# Fitting an antibody to a small-sided surface of PhoP

How does an antibody grip a surface with so few large side chains? That was the problem posed by this site on PhoP, the bacterial alkaline phosphatase synthesis transcriptional regulatory protein. Its helices were rich in alanine, while neighbouring loops mixed small nonpolar residues with aspartates, whose charges are costly to bury.

The target sequence: MKKKVLVCDDEPHIAESVAYIVDSLGCECLTAVNGEEALQYARDELPEVLVLDVRMPKMDGYAVCAQLKSDVATAGIRIIMLTAFGQRRDEEASEAAGADEFMAKPFSPRRLRIRLGELLGVAERIR

The starting antibody Fv: VH: EVQLVQSGAEVKKPGSSVKVSCKASGGILRVSPISWVRQAPGQGLEWMGVIIPILDKTNYAQKFQGRVTITADESTSTAYMELSSLRSEDTAVYYCARLRLKDETLGSWGQGTLVTVSS VL: NFMLTQPHSVSESPGKTVTISCTRSSGSIRRHGVQWYQQRPGSAPTTVIYEFRKRPSGVPDRFSGSIDSSSNSASLTISGLKTEDEADYYCQSVDLTVYYTVFGGGTKLTVL

A model of the two together, with the target as the first chain:
């Protein structure tokens, strides 16, 4: 079975960029556009990695992260938070909510691909 | 790092209640789960319970179920632990500590609040 | 529920090495991370090891952690003992979820 990555971001360009990267790693990408959808997909599909936008209306990325990390069934999901650049408080809040990693937006597609490959155990040989 | 500052020492009579406060610096209490841990004189650490404010969720150690209430007020960045029906064996230092969900570590601890229960 | 069992006390001379064990009564020690806290008299505990073997910033590298799956235990090792290492040491892990925390009974380290 292909390993799964869930991306939760309501910006189509971000979700599409992450999906493209995930596909290039030979993995399946699922897309959620809000926190409730992300929780449902995470519980139903148990992806290896969740790429999660911090700033979303109503149920933000912190709440999604905390819910998944506080439940034994989903706590093993690795979570990369997409944070605002230069916002130290957002990085501290991401760590407090249980995020495994954080990456500032706009993110480097190359850096994200490397990090996803490492978390998924799909290391690409680099030229 | 989040600093946790607790309310001052208290002397209480058996049968009464105590409410200890724990103020978190930095305004991130919403995302900072707070555990309460007590330590009787000469004894080990004893976990009492936790609140996860962003989830509006609490959990208590079975020993304290029914006597402990843990709450959080995000507007004042303050968590509270109230213990009722006090007995002499409740004499202890009460700590709040921030739980890091990622690695399950109690990473920051308050300075402790001595509660003495005596007749 | 499970228990974490530690020796009541250990002692050793300055410059030497001690190891403090933390044995889990049920369920695998590997399922959740084990943390170690140092507590000096009159002070709150502070973290010296988390996730079995990671050190917080500022903790000397003479503090290290390990796991032994065959004995279902974790250990804290302190090498090059100094008199300021004299303190109580607690291991900690979780039961079922991050919501439910368990401490070991504590170990008094005396440095003679």
């Amino acid at each position: 079975m292909k390993k799964k990555v869930l991306v939760c971001d309501d910006e189509p360009h971000i979700a599409e960029s992450v999906a493209y990267i995930v596909d290039s790693l030979g993995c399946e990408c699922l897309t959620a556009v809000n926190g409730e959808e992300a929780l449902q997909y995470a519980r139903d599909e148990l992806p290896e990695v969740l790429v999660l936008d911090v700033r979303m209306p109503k149920m933000d990325g912190y709440a999604v992260c905390a819910q998944l990390k506080s439940d034994v069934a989903t706590a093993g999901i690795r979570i990369i938070m997409l944070t605002a650049f230069g916002q130290r408080r957002d990085e501290e809040a991401s760590e407090a909510a249980g995020a495994d990693e954080f990456m500032a937006k706009p993110f480097s597609p190359r850096r994200l691909r490397i990090r996803l490959g490492e978390l998924l155990g799909v290391a690409e040989r680099i030229r | 790092e989040v600093q946790l500052v607790q309310s001052g020492a208290e002397v209480k009579k058996p049968g009464s209640s105590v409410k200890v406060s724990c103020k978190a610096s930095g305004g991130i209490l919403r995302v900072s789960p707070i555990s309460w841990v007590r330590q009787a004189p000469g004894q080990g650490l004893e976990w009492m319970g936790v609140i996860i404010p962003i989830l509006d969720k609490t959990n208590y150690a079975q020993k304290f179920q029914g006597r402990v209430t843990i709450t959080a007020d995000e507007s004042t960045s303050t968590a509270y632990m109230e213990l009722s029906s006090l007995r002499s064996e409740d004499t202890a230092v009460y700590y709040c500590a921030r739980l890091r969900l990622k690695d399950e570590t109690l990473g920051s601890w308050g300075q402790g609040t001595l509660v003495t229960v005596s007749s | 529920n499970f228990m974490l069992t530690q020796p009541h006390s250990v002692s050793e001379s300055p410059g030497k090495t001690v190891t403090i064990s933390c044995t889990r009564s049920s369920g695998s020690i590997r399922r959740h991370g084990v943390q170690w806290y140092q507590q000096r008299p009159g002070s709150a505990p502070t973290t010296v090891i988390y996730e079995f073997r990671k050190r917080p910033s500022g903790v000397p590298d003479r503090f290290s952690g390990s796991i032994d799956s065959s004995s279902n235990s974790a250990s804290l090792t302190i090498s090059g003992l100094k008199t300021e290492d004299e303190a109580d040491y607690y291991c900690q892990s979780v039961d079922l979820t991050v919501y439910y925390t368990v401490f070991g009974g504590g170990t008094k380290l005396t440095v003679l």

Every structure and binding outcome here was predicted, and none was measured. Antibody residues carry HC or LC, for heavy or light chain, and are numbered sequentially along each chain. Residues without a prefix belong to PhoP.

At the outset, HC R30 formed a salt bridge with D60, nonpolar HC side chains covered the helices, and the third LC loop lay against S70 and V72. This was our first working design, meaning the best so far.

## Trial 1: HC I54N

HC I54, in CDR-H2, rested on the target's Y62 and A63. Computed against the working design, its replacement with asparagine was negative for binding. No reliable pose emerged, but an amide probably suited this nonpolar patch poorly.

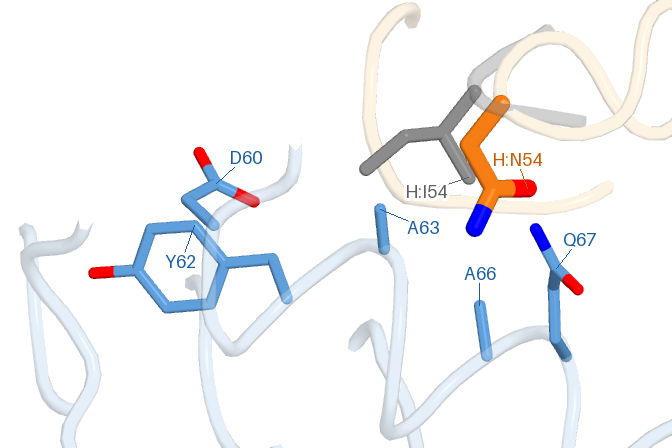
HC I54N laid onto the earlier pose near Y62 and A63, with the old side chain gray, the new one orange and target residues blue. In every panel, a dashed line is a polar contact in that particular model; the text counts only contacts that most of the models share.

## Trial 2: HC L101N

Asparagine next replaced HC L101, which lay against A66 from CDR-H3. Predicted affinity went down. The antibody could not be placed confidently, though a polar group would plausibly gain little by trading water for an alanine methyl.

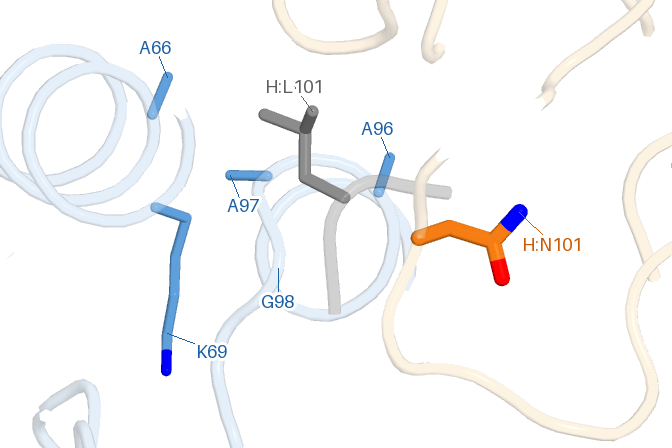
HC L101N with the target's A66, K69 and A97.

## Trial 3: HC I28D

HC I28, in CDR-H1, only grazed R89. In the aspartate variant, predicted recognition of PhoP was poorer than in the working design. We might have expected a salt bridge, but there was no dependable pose to show one or to explain the loss.

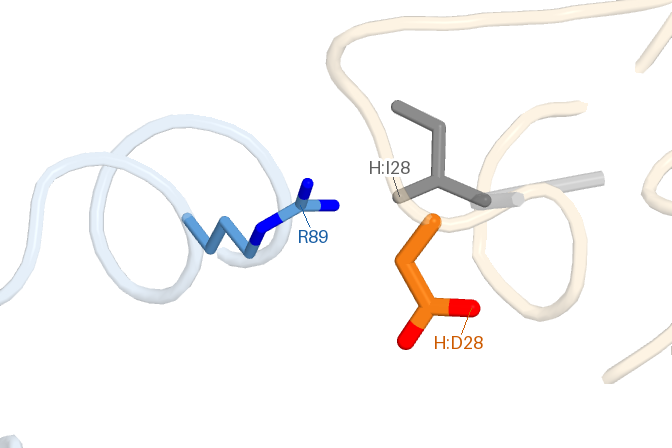
HC I28D beside the target's R89.

## Trial 4: HC L55H

HC L55, in CDR-H2, leaned on the helical residues A66 and Q67. Histidine here was predicted to weaken binding. The pose was uncertain; perhaps a flat, polar ring matched the helix less well than leucine.

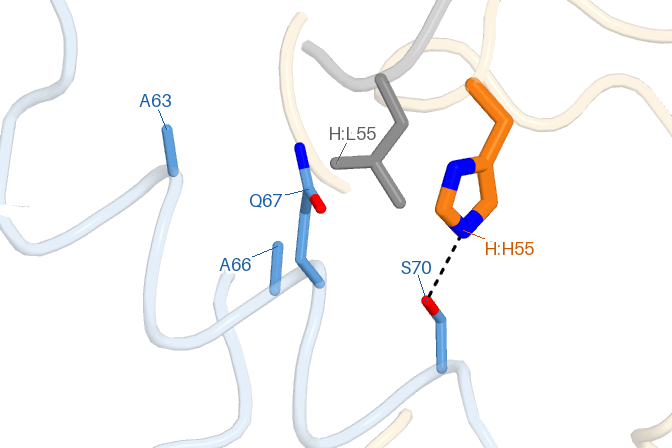
HC L55H with the target's A63, A66, Q67 and S70.

## Trial 5: HC I54W

Back over Y62 and A63, HC I54 became tryptophan. The computed outcome, relative to the working design, was negative. No trustworthy pose resulted, but taken with the asparagine variant, this suggested that size and shape mattered alongside hydrophobicity.

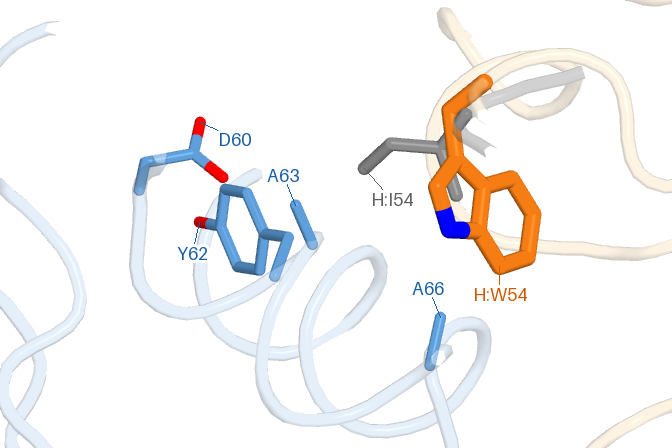
HC I54W laid onto the earlier pose near the target's Y62 and A63.

## Trial 6: HC V31F

Phenylalanine replaced HC V31, a CDR-H1 residue nestled among Y62, A93 and A96. Expected affinity fell. The complex could not be modelled confidently, and the ring may simply have been too bulky for that space.

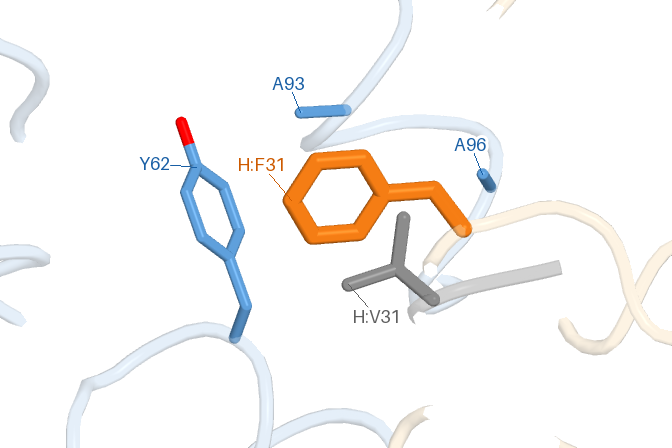
HC V31F among the target's Y62, A93 and A96.

## Trial 7: HC I52L

HC I52, in CDR-H2, just brushed S70. In the leucine variant, modelled recognition improved over the working design, and the replacement was carried forward.

The leucine itself made no steady target contact. Elsewhere, the HC E1 backbone gained a hydrogen bond to E92, while LC Y99 lost its bond to S70. Moving the side chain's branch may have adjusted the loop, but the contacts did not explain the gain.

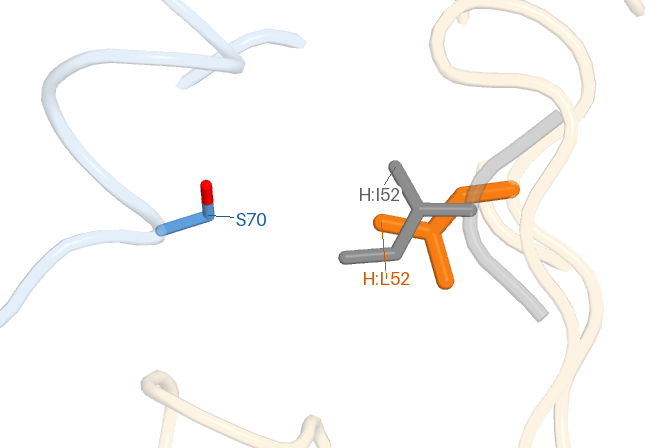
HC I52L near the target's S70.

## Trial 8: HC E104W

HC E104, in CDR-H3, had no lasting contact with PhoP. Tryptophan here was predicted to improve binding greatly, and it joined the working design.

The new side chain hydrogen-bonded to the K69 backbone and lay against D71, V72 and A75. The pose shifted, bringing HC I28 from R89 onto A96 and HC V31 against A96 and A97, while backbone hydrogen bonds to E92 and R89 disappeared. An indole offers both a broad nonpolar face and a hydrogen-bond donor, which could suit this loop. But removing a negative charge near D71 could also have helped.

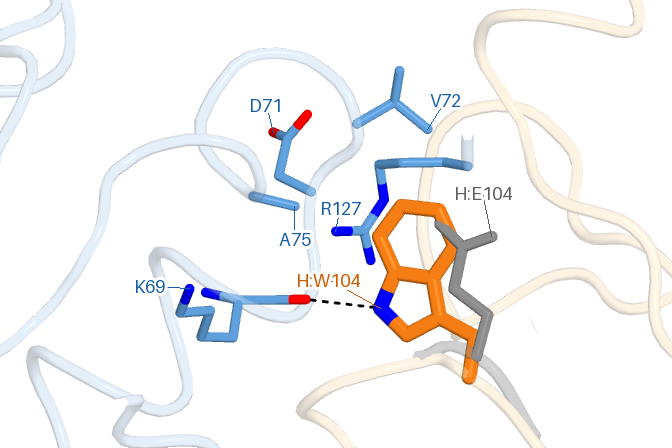
HC E104W with the target's K69, D71, V72 and A75, the old binder laid onto the new pose.

## Trial 9: LC Y99F

LC Y99, in CDR-L3, sat against S70, and phenylalanine removed only its hydroxyl. Computed against the working design, this was negative for binding.

The ring still met S70, but the pose moved. CDR-H1 gave up contacts with A96 and A97, while HC contacts formed with A93, A66 and G98. That rearrangement may have been responsible, since the local contact offered no explanation.

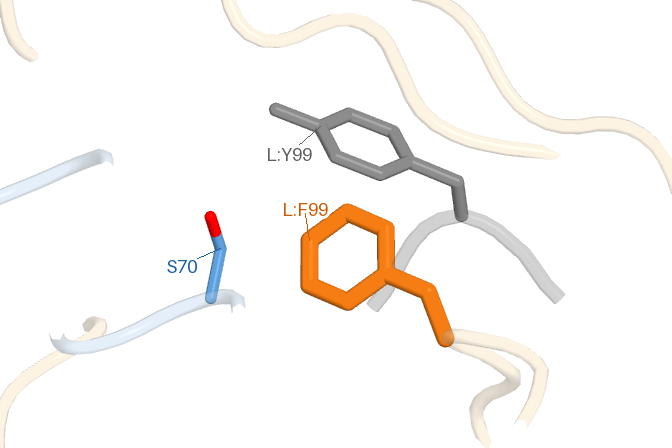
LC Y99F beside the target's S70.

## Trial 10: HC L55N

HC L55, now resting on A63 and Q67, became asparagine. Predicted affinity dropped sharply.

The asparagine scarcely reached Q67. As the pose shifted, HC I54 left Y62, LC T97 left D71, and LC L96 lost its backbone hydrogen bond with V72. Together with the histidine result, this suggested that leucine's nonpolar packing helped seat both chains.

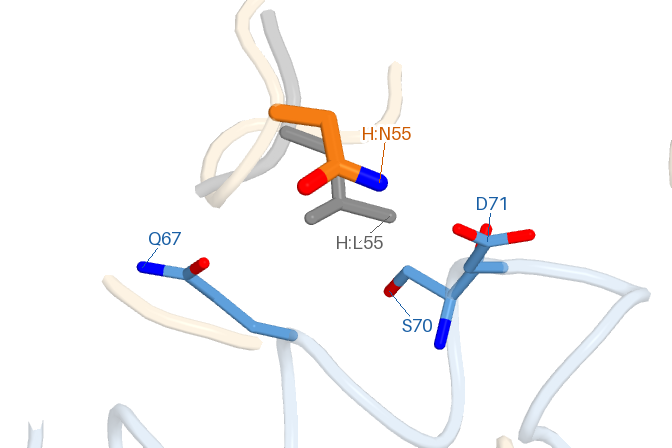
HC L55N with the target's Q67, S70 and D71, the old binder laid onto the new pose.

## Trial 11: LC L96N

LC L96, in CDR-L3, shared a backbone-to-backbone hydrogen bond with V72. In the asparagine variant, predicted recognition about equalled that of the working design, so leucine stayed. The bond survived, although HC W104 lost contact with D71 and LC H32 with V72. A main-chain interaction probably asked little of the side chain.

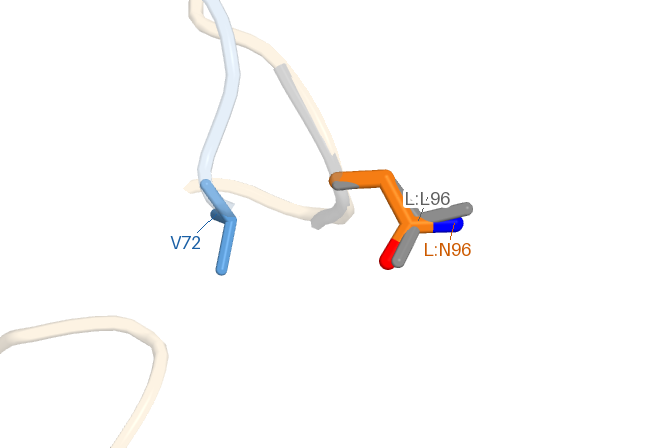
LC L96N beside the target's V72.

## Trial 12: LC D95G

Next door, LC D95 made only glancing contact with V72. Glycine was predicted to improve binding, and it entered the working design.

Its own contact remained marginal. However, HC L55 regained A66 and LC Y99 recovered its hydrogen bond to S70, while HC W104 left D71 and LC H32 left V72. Glycine may have let the loop settle, or shedding a charge may have eased the approach to D71. This trial could not separate the two.

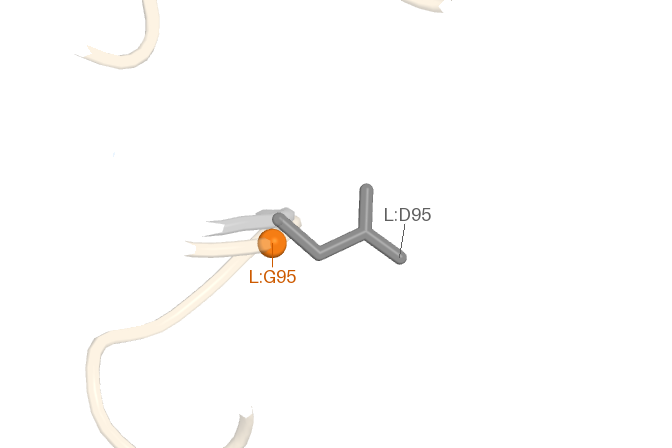
LC D95G, with no target residue close enough to be drawn.

## Trial 13: LC T97S

LC T97 pressed against D71 from CDR-L3, and serine took away its methyl group. The computed outcome was essentially flat, and the working design kept threonine.

Serine only skimmed S70, D71 and V72. LC Y99 let go of S70 and HC L55 of A66, while LC H32 returned to V72. Apparently the methyl contributed little overall.

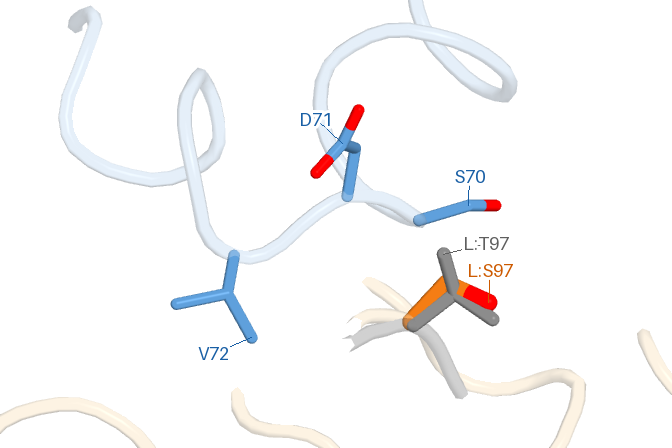
LC T97S with the target's S70, D71 and V72.

## Trial 14: LC Y99T

Threonine replaced LC Y99, which now both touched and hydrogen-bonded to S70. Expected affinity held about level, and tyrosine was retained.

The shorter residue made no steady target contact. HC V31 gained A93 and LC H32 gained V72, while HC I28 lost A96 and HC L101 lost K69. Redistributed packing may have compensated for the missing ring.

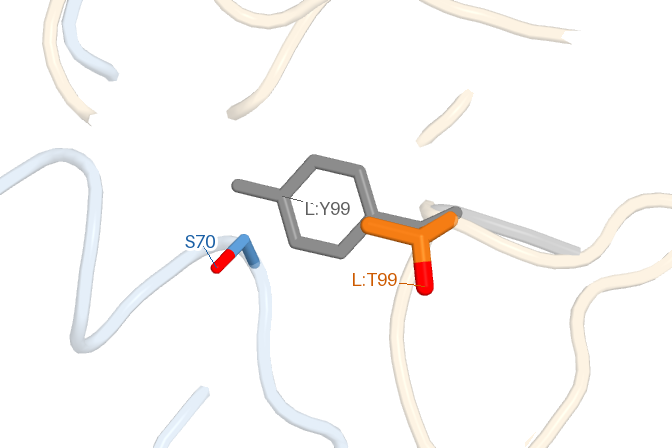
LC Y99T near the target's S70.

## Trial 15: HC W104R

HC W104 hydrogen-bonded to the K69 backbone and covered V72 and A75. In the arginine variant, modelled recognition roughly matched the working design, which kept tryptophan.

Arginine merely brushed V72 and A75, and LC T97 lost D71. So the indole's contacts looked dispensable in this background, and the earlier gain may have owed much to removing glutamate.

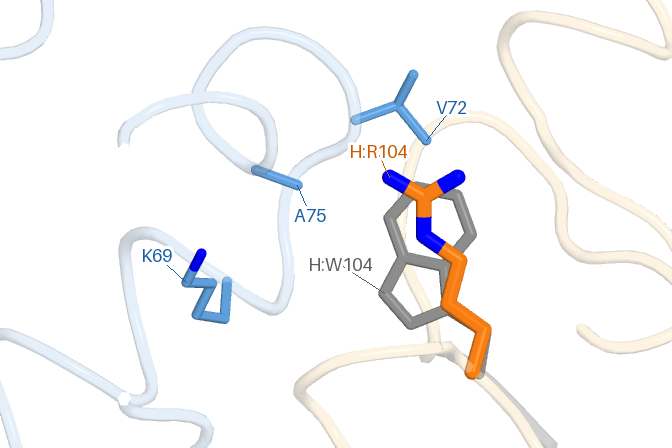
HC W104R with the target's K69, V72 and A75.

## Trial 16: HC D56G

HC D56, in CDR-H2, had no persistent target contact. Glycine had no appreciable effect on predicted binding and was not adopted. It too stayed clear of PhoP, while HC L55 lost A66 and LC Y99 its hydrogen bond to S70. Removing an acid seemed to help only at particular positions.

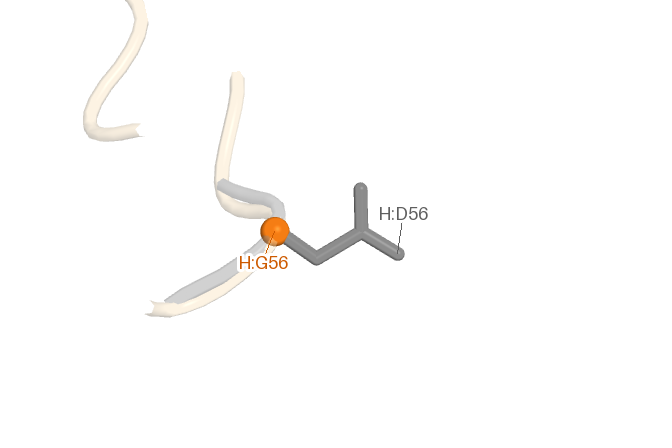
HC D56G, with no target residue near enough to be shown.

## Trial 17: LC Y99G

Glycine removed the whole side chain of LC Y99, which had lain against S70 and hydrogen-bonded to it. Computed against the working design, the outcome was about flat, and tyrosine stayed.

Glycine had no steady target contact, and the surrounding contacts changed as they had with threonine. Tyrosine therefore seemed optional here. Phenylalanine had been tried before LC D95G, so its penalty may have reflected that background or its shifted pose.

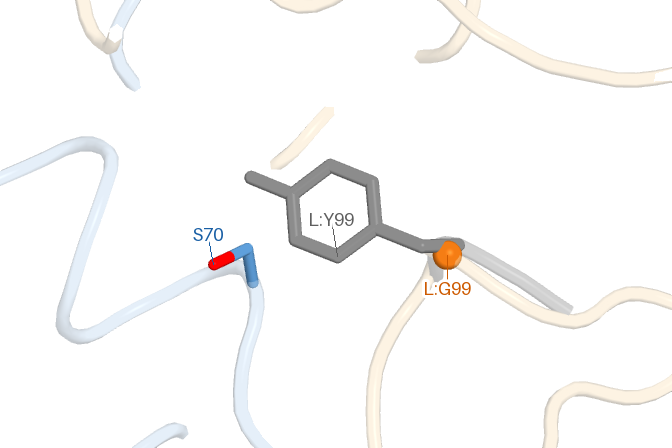
LC Y99G near the target's S70.

## What this target wanted

The top-ranked design carried HC I52L, HC E104W and LC D95G. Its predicted binding was far better than the start's, and its interface was modelled with confidence.

Its sequence: VH: EVQLVQSGAEVKKPGSSVKVSCKASGGILRVSPISWVRQAPGQGLEWMGVILPILDKTNYAQKFQGRVTITADESTSTAYMELSSLRSEDTAVYYCARLRLKDWTLGSWGQGTLVTVSS VL: NFMLTQPHSVSESPGKTVTISCTRSSGSIRRHGVQWYQQRPGSAPTTVIYEFRKRPSGVPDRFSGSIDSSSNSASLTISGLKTEDEADYYCQSVGLTVYYTVFGGGTKLTVL

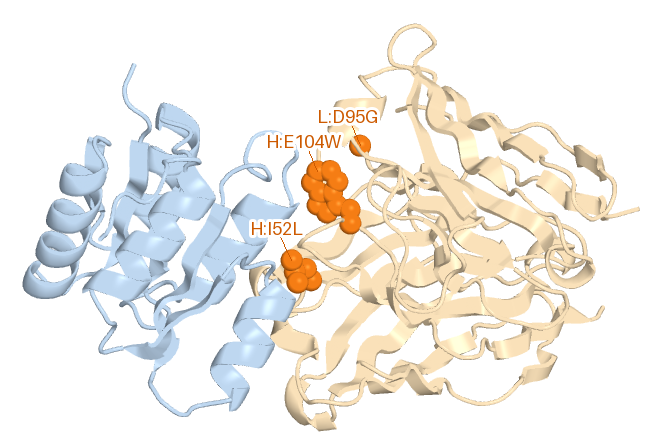
The whole final complex, with PhoP pale blue, the antibody pale orange and side chains that differ from the start as orange spheres.

The predictions favored moderately sized aliphatic side chains against the helices: HC V31 on Y62 and A96, HC I54 on Y62 and A63, HC L55 on A63, A66 and Q67, HC L101 around A66 and A97, and HC I28 on A96. Every polar or aromatic replacement tried in this group fared worse. HC R30 added a salt bridge to D60, though its importance went untested.

Around the target's S70 to A75 stretch, the predictions favored tryptophan over glutamate at HC 104, with arginine about as good as tryptophan, and glycine over aspartate at LC 95. They also preferred leucine at HC 52, for unclear reasons. CDR-L3 held S70 and V72 through backbone hydrogen bonds from LC V98 and LC L96, and tolerated several side-chain changes, though not phenylalanine at LC 99.

In short, the predictions favored keeping the aliphatic core snug, avoiding extra bulk or polarity within it, and keeping acidic side chains away from the target's D71 loop.